Biochemist: The target is ubiquitin-conjugating enzyme E2 J2-like from Dictyostelium discoideum: MSEHNSDIVHPPTKDCITRLKREFQEISKNPIENILVTPSPSNILEWHYVILGASNTPYEGGVYYGQLIFKYNYPLSPPSILMTTPSGRFETQKRLCLSISDYHPESWSPSWSTSSILLGLLSFMSDNEVTAGSIVTTNDEKRILATKSMDFNKKNKTFCELFPYLAMDE

The starting minibinder is: SEEERKEMIERLKKMSSKQLKIRHMSVIQFFRMLMRIKEAGGDDDDDDYEVLEKARDAYPSGITDKEELIETLVELIFKVFDFAEQ

Structure prediction before any mutation:
């Protein structure tokens, strides 16, 4: 038997629920250009995001889908950050090592918001800093991936269910 | 507040009609999540389901005018957030 019974699911604390409700309200009131986010309707701890590639970057025209996975005791613990869509910047389906993610709990502050996390992710996409979870590719490879990104996303049932107008780009 | 509403509208004007429709759906998904939390706590009532029905009626699928999309989204946001504070 593993010494870790970490497989036991802990329900989110009241503070976690209250904080995440407030943070979605804040994002909705103060929307970030090129960032879309929605909580899973069945799990407040599982948020889904889309980053629309910014103009004048190799990501232009790309649609990059991923998740924020919050711990039951958020905001005491940072979320995990995952990007599913191949971008040329990050490994897919692997936790991203950012100072605001669960790779660096010592750098986490409960005063950070989901908006700050997503803005940080957007900023990190635009630079070339190498950390765990990042990859090195050329700008031409990134541009090719940007053109393929929506076709990739359309194969993902969850993406299509949560972002239907984006998936039905007609 | 009126200041928050005004600032929200200015940000939404920078977005495409497609992005506005997606944000409508995001708010509706948030509302569905709120309803499930309320049901799990045993607090739901017929008025809560009426609010959900009205939020669904705000679906943007037939709206082509961008100013109308923004107005509808802003109304939806404030309606759902009043519910969230209950």
């Amino acid at each position: 038997m593993s010494e870790h019974n970490s497989d036991i699911v802990h329900p989110p604390t009241k503070d976690c629920i209250t904080r995440l409700k407030r943070e979605f309200q804040e994002i909705s009131k103060n929307p970030i250009e090129n960032i879309l986010v929605t909580p899973s309707p069945s799990n407040i701890l599982e948020w889904h995001y889309v980053i629309l590639g910014a103009s004048n970057t190799p990501y232009e025209g790309g649609v990059y889908y991923g998740q924020l996975i919050f711990k039951y005791n958020y905001p005491l613990s940072p979320p995990s950050i995952l990007m599913t869509t191949p971008s040329g910047r990050f490994e897919t389906q692997k936790r991203l090592c950012l100072s605001i993610s669960d790779y660096h709990p010592e750098s986490w502050s409960p005063s950070w918001s989901t908006s700050s996390i997503l803005l940080g992710l957007l900023s990190f996409m635009s630079d070339n800093e190498v950390t765990a979870g990042s990859i090195v590719t050329t700008n031409d490879e990134k541009r090719i991936l940007a053109t393929k990104s929506m076709d990739f996303n359309k194969k993902n049932k969850t993406f299509c269910e949560l972002f239907p107008y984006l998936a039905m780009d007609e | 507040s009126e200041e928050e509403r005004k600032e929200m509208i200015e940000r939404l004007k920078k977005m495409s009609s497609k992005q506005l429709k997606i944000r409508h759906m995001s708010v509706i998904q948030f509302f569905r999540m709120l309803m499930r939390i309320k049901e799990a706590g045993g607090d739901d009532d017929d008025d809560d389901y009426e609010v959900l029905e009205k939020a669904r009626d705000a679906y943007p699928s037939g709206i082509t005018d961008k100013e109308e999309l923004i107005e509808t989204l802003v109304e939806l946001i404030f309606k759902v957030f009043d519910f969230a504070e209950q």

Structural biologist: Every structure and binding outcome here is computed, not measured.

Biochemist: The first trial changes the binder's Q to P at position 29, R to L at 32 and P to E at 60. The originals touch target L162, P41 and Y165, respectively. Good idea or bad?

Structural biologist: Bad; predicted binding drops sharply, and no reliable complex emerges. Proline may disrupt helix 2, though the mutations can't be separated.

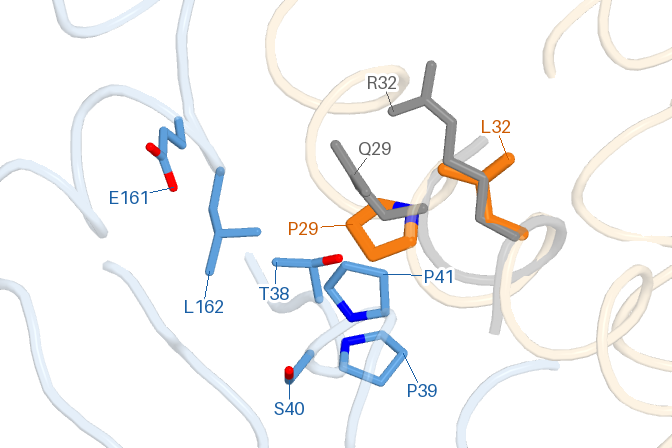
Q to P at 29 and R to L at 32, overlaid on the earlier pose near target P41 and L162, with old side chains gray, new ones orange and target residues blue. Dashes in these pictures mark polar contacts in a single prediction; the discussion ignores those that don't recur across predictions.

Biochemist: Next, K to E at position 18, S to E at 26 and F to I at 30. K18 pairs with target D169, S26 hydrogen-bonds to V37's backbone, and F30 contacts K21, F24 and P39. True or false: binding weakens?

Structural biologist: True, it is predicted to weaken greatly, with no dependable pose. Reversing the charge facing D169 may contribute.

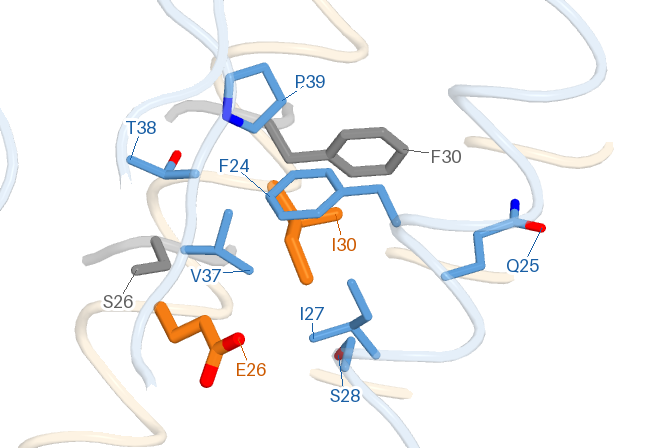
F to I at 30 and S to E at 26, near target F24, V37 and P39.

Biochemist: Should I avoid I to Y at position 22, I to M at 37 and E to Q at 85? I22 meets target L36, Y165 and L166; the others are peripheral.

Structural biologist: Yes, modelled binding drops. Y22 adds target L52 and M37 reaches I17, so the contacts don't explain it.

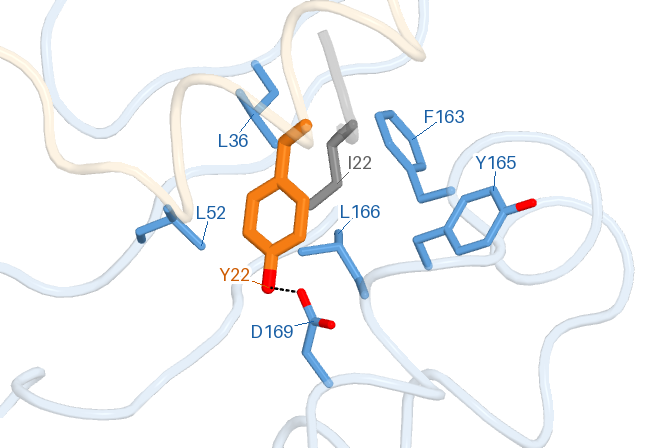
I to Y at 22, near target L36, L52 and Y165.

Biochemist: Is P to D at position 60 with F to M at 81 worth synthesizing? P60 rests on target Y165, F81 on Q25, S28 and K29.

Structural biologist: No, it is predicted to bind far worse and finds no convincing pose. Both acidic replacements of P60 accompany collapse, so perhaps this loop needs proline's rigidity.

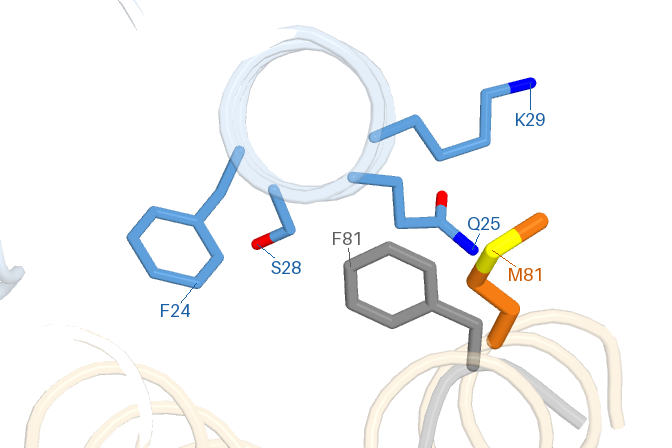
F to M at 81, near target Q25, S28 and K29.

Biochemist: R to V at position 11, R to I at 23 and F to I at 30: good idea or bad? R11 hydrogen-bonds to target N30, R23 to the I32 and I35 backbone, and F30 lies against F24.

Structural biologist: Bad; computed binding plunges, leaving no trustworthy pose. Neither replacement for arginine can make side-chain hydrogen bonds, which may matter.

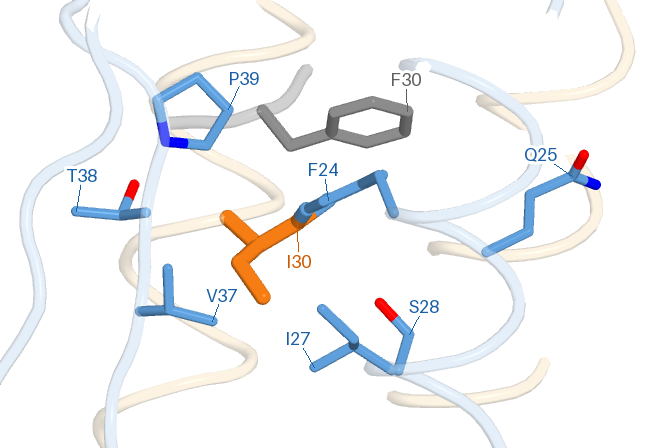
F to I at 30, near target F24 and P39.

Biochemist: Take M to Y at position 15, beside target P31, and R to Y at 23, that backbone-bonding arginine. True or false: this binds less tightly than the incumbent?

Structural biologist: True, as predicted. Y15 hydrogen-bonds to target P31, but Y23 loses both backbone bonds, possibly a poor trade.

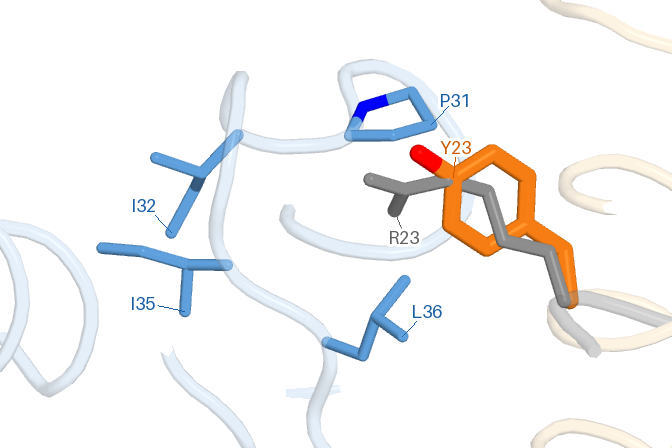
R to Y at 23, near target P31, I32 and I35.

Biochemist: Should I avoid R to K at position 11, R to A at 23 and F to I at 30, again facing target N30, I35 and F24?

Structural biologist: Yes, predicted binding falls steeply, without a credible pose. Every variant with I30 collapses, suggesting a ring belongs there, though that mutation never comes alone.

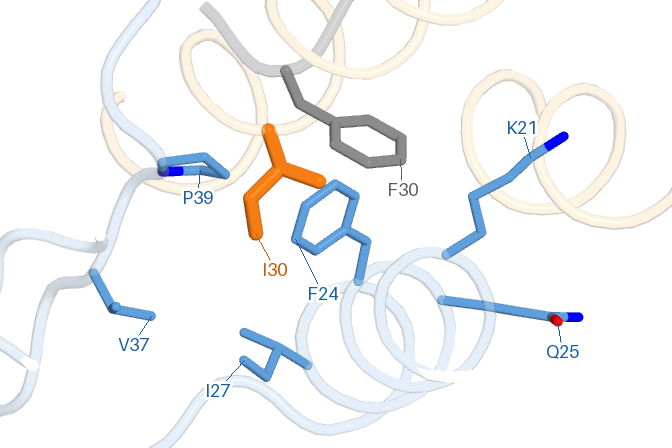
F to I at 30, near target K21, F24 and P39.

Biochemist: Is L to F at position 12 with F to Y at 30 worth making? L12 grazes target P31; F30 contacts K21, F24 and P39.

Structural biologist: Likely yes; predicted binding improves, and this becomes the incumbent. F12 settles against target P31, while Y30 keeps the ring's contacts and hydrogen-bonds to Q25. Either could help.

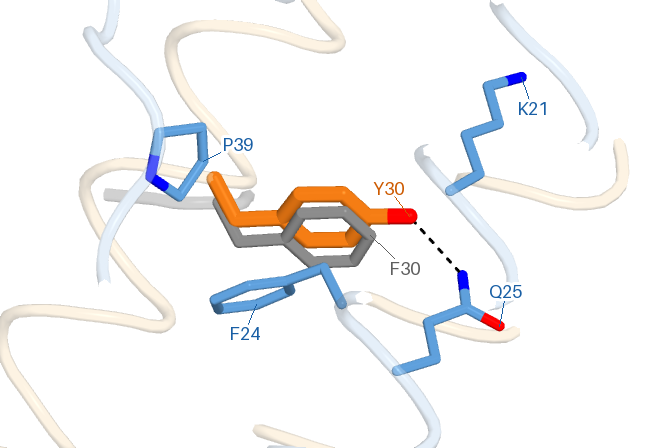
F to Y at 30, near target F24 and Q25.

Biochemist: Good idea or bad: I to S at position 22, S to Y at 26 and I to Y at 77? I22 covers target L36, Y165 and L166, S26 bonds to V37, and I77 skims S28.

Structural biologist: Bad; modelled binding drops heavily. S22 sheds most packing, and Y26 meets target L36, T38 and F163 but loses the V37 bond. Tyrosine may be too bulky there.

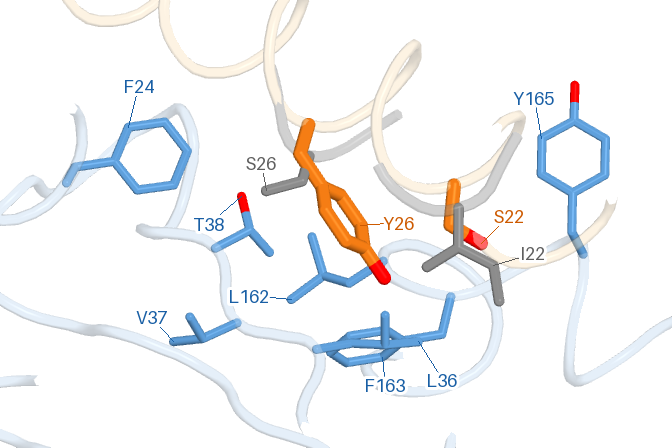
S to Y at 26 and I to S at 22, near target L36, V37 and Y165.

Biochemist: Now K to R at position 21, R to E at 32 and F to M at 81, which face target Y165, P41 and Q25, respectively. True or false: binding weakens?

Structural biologist: False; predicted binding is roughly equal, so the incumbent stays. R21 retains target Y165, M81 retains Q25 and K29, and E32 only brushes P41. Methionine's tolerance here points toward D60 in the earlier collapse.

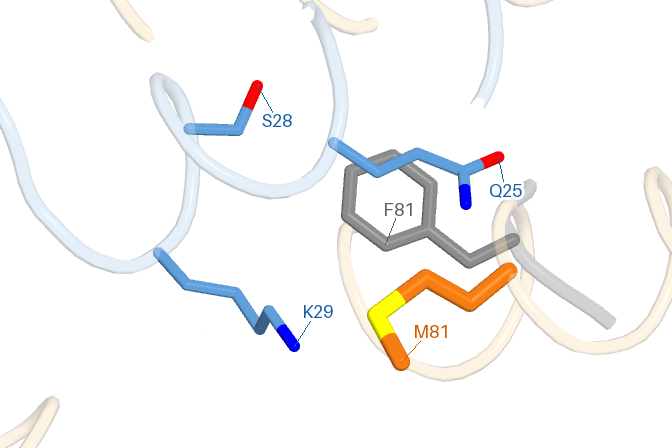
F to M at 81, near target Q25 and K29.

Biochemist: Should I avoid Y to F at position 30 with S to K at 61? Y30 bonds to target Q25; S61 grazes Y165.

Structural biologist: Yes, computed binding drops. F30 loses Q25, and K61 makes no lasting contact. That supports a role for the hydroxyl, without isolating it.

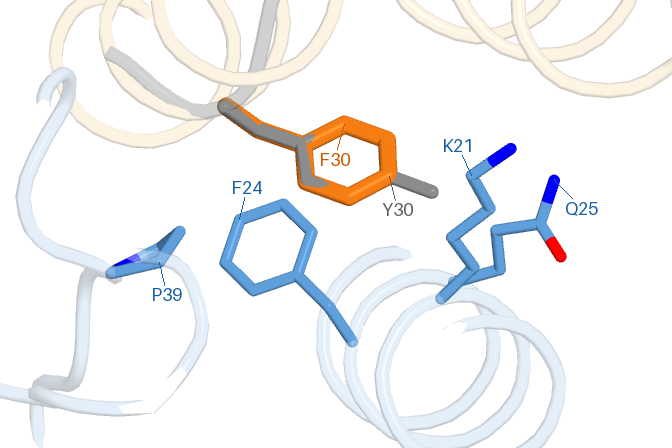
Y to F at 30, near target F24 and Q25.

Biochemist: Is M to L at position 33 with L to V at 76 worth synthesizing? M33 touches target P41 and I44; L76 is off the interface.

Structural biologist: Probably not; predicted binding looks unchanged. L33 adds target P39 and N43 but loses a backbone bond to P41. Either hydrophobic side chain seems adequate.

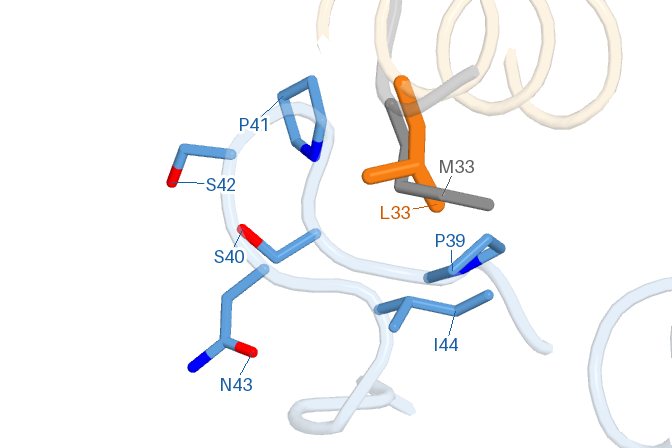
M to L at 33, near target P41 and I44.

Biochemist: R to S at position 11, I to L at 22 and Y to W at 30: good idea or bad? R11 bonds to target K29 and N30, I22 meets L36, and Y30 bonds to Q25.

Structural biologist: Bad; expected binding falls a long way. L22 keeps its partners, but S11 loses its bonds and W30 loses target K21 and Q25. Tryptophan may be oversized.

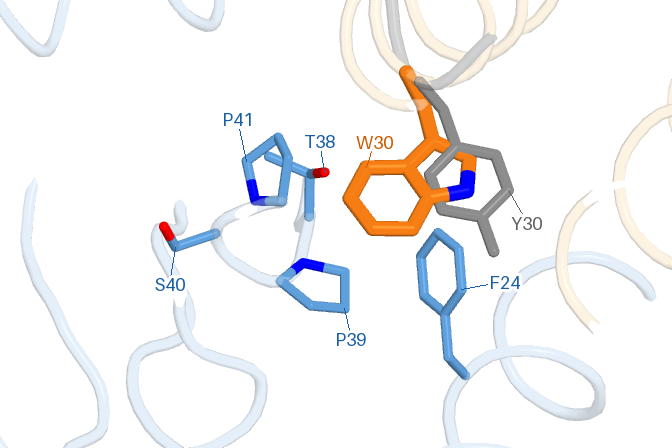
Y to W at 30, with the old binder overlaid on the new pose, near target F24 and P39.

Biochemist: Consider R to N at position 11 and F to E at 12, which contact target N30 and P31, respectively. True or false: binding weakens?

Structural biologist: True in the model. N11 merely brushes target K29 and E12 disengages. Helix 1 probably needs arginine's reach, the ring's packing, or both.

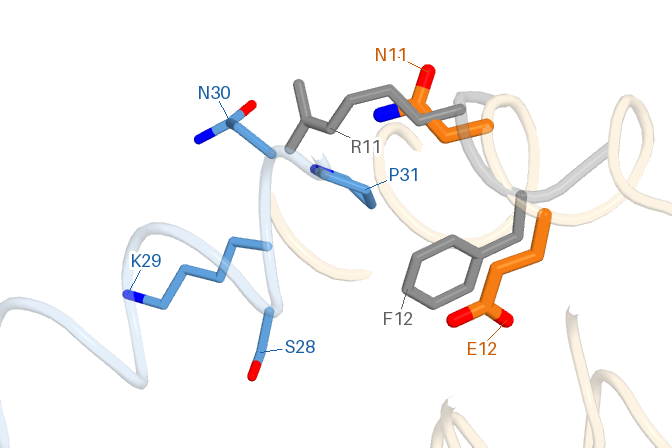
R to N at 11 and F to E at 12, near target K29, N30 and P31.

Biochemist: Should I avoid K to W at position 18 with R to V at 36? K18 touches target L166 and E170; R36 touches S42.

Structural biologist: Yes, predicted binding drops drastically, with no reliable pose. Both replacements of K18 accompany collapse, suggesting this acidic stretch of target prefers a positive charge.

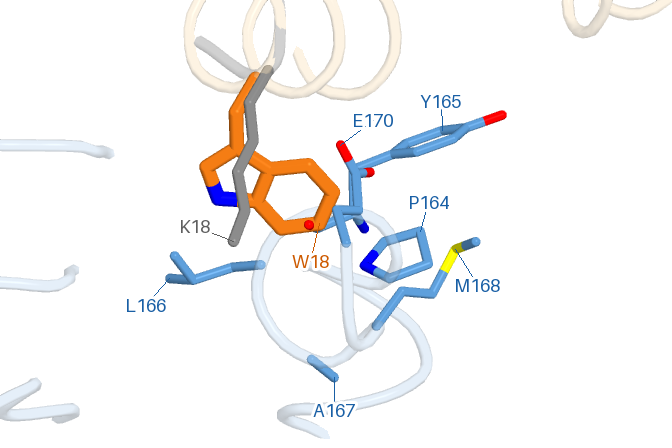
K to W at 18, overlaid on the earlier pose near target L166 and E170.

Biochemist: Is I to S at position 22, R to L at 23 and F to Y at 81 worth making? I22 covers target L36, Y165 and L166, R23 bonds to I35, and F81 meets S28.

Structural biologist: Probably not; modelled binding holds level. S22 keeps only target L36 and L23 shifts to S28, while Y81 gains a hydrogen bond to S28, perhaps compensating. Neither I22 nor R23 appears indispensable.

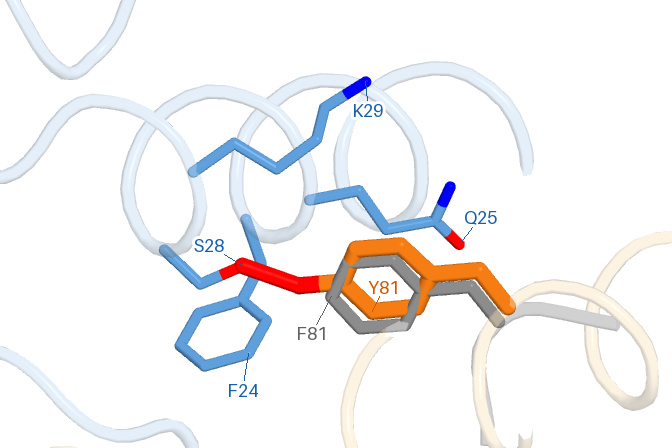
F to Y at 81, near target Q25, S28 and K29.

Biochemist: Good idea or bad: M to F at position 15, Q to H at 29 and Y to E at 59? The originals contact target P31, L162 and Y165, respectively.

Structural biologist: Good; predicted affinity rises, making this the incumbent. F15 keeps target P31, E59 largely releases Y165, and H29 adds T38 and a hydrogen bond to L162's backbone. That bond could explain the gain, but credit is shared.

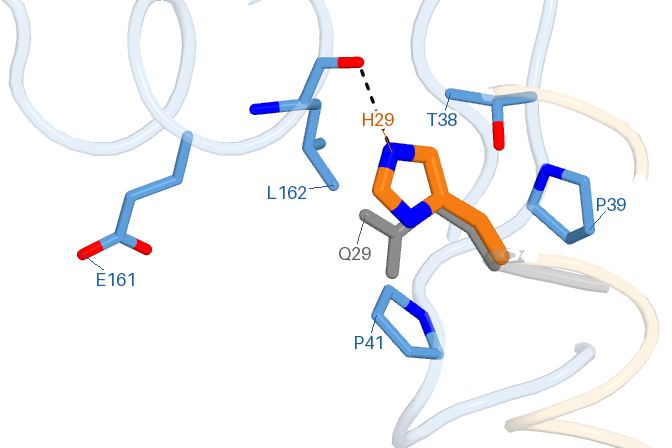
Q to H at 29, near target T38 and L162.

Biochemist: Take V to M at position 27, which skims target F24 and S28, and M to L at 33, against P41 and I44. True or false: binding weakens?

Structural biologist: False; predicted binding is about equal, and the incumbent stands. M27 stays marginal, while L33 again spreads to target P39 and N43 without evident benefit.

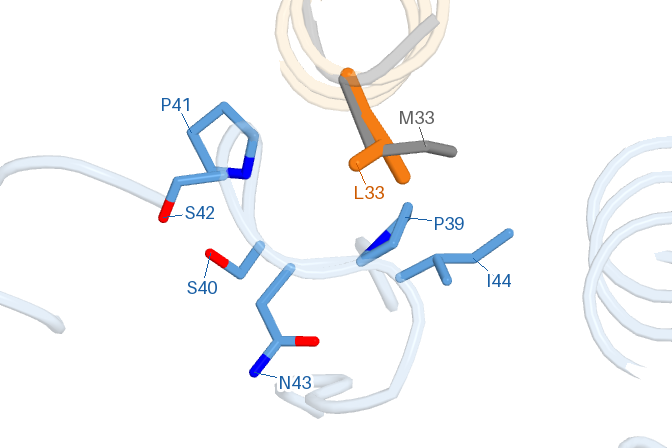
M to L at 33, near target P39, P41 and N43.

Biochemist: Which design is best overall?

Structural biologist: The incumbent, predicted to bind far better than the start, carries F12, F15, H29, Y30 and E59: SEEERKEMIERFKKFSSKQLKIRHMSVIHYFRMLMRIKEAGGDDDDDDYEVLEKARDAEPSGITDKEELIETLVELIFKVFDFAEQ

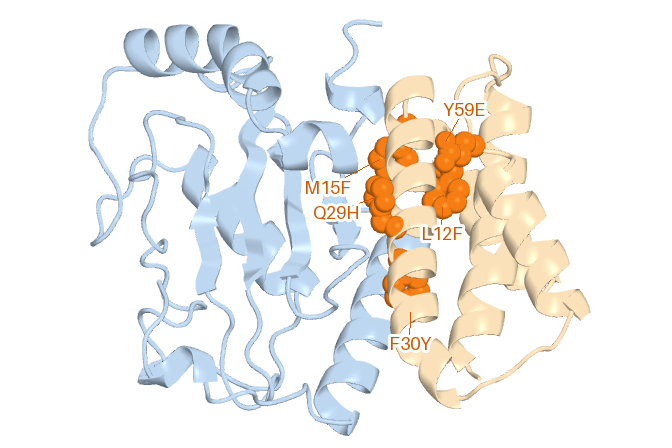
The final complex, target pale blue and binder pale orange, with changed side chains as orange spheres.

Biochemist: What does this target want from a binder?

Structural biologist: The predictions favor an interface centered on helix 2: tyrosine at 30 to cover target F24 and bond to Q25, histidine at 29 for L162's backbone, a small polar residue at 26 beside V37, methionine or leucine at 33 against P41, and lysine at 18 near the acidic tail. Around it, they favor binder R11 reaching target N30, rings at 12 and 15 against P31, and P60 against Y165. Binder I22 and R23 are worth keeping, though replaceable in one combination, and position 81 accepts some variation.

They disfavor proline at 29, isoleucine or tryptophan at 30, large residues at 26, acids at 60 and losing the charge at 18. Since mutations always come in groups, each preference remains an inference.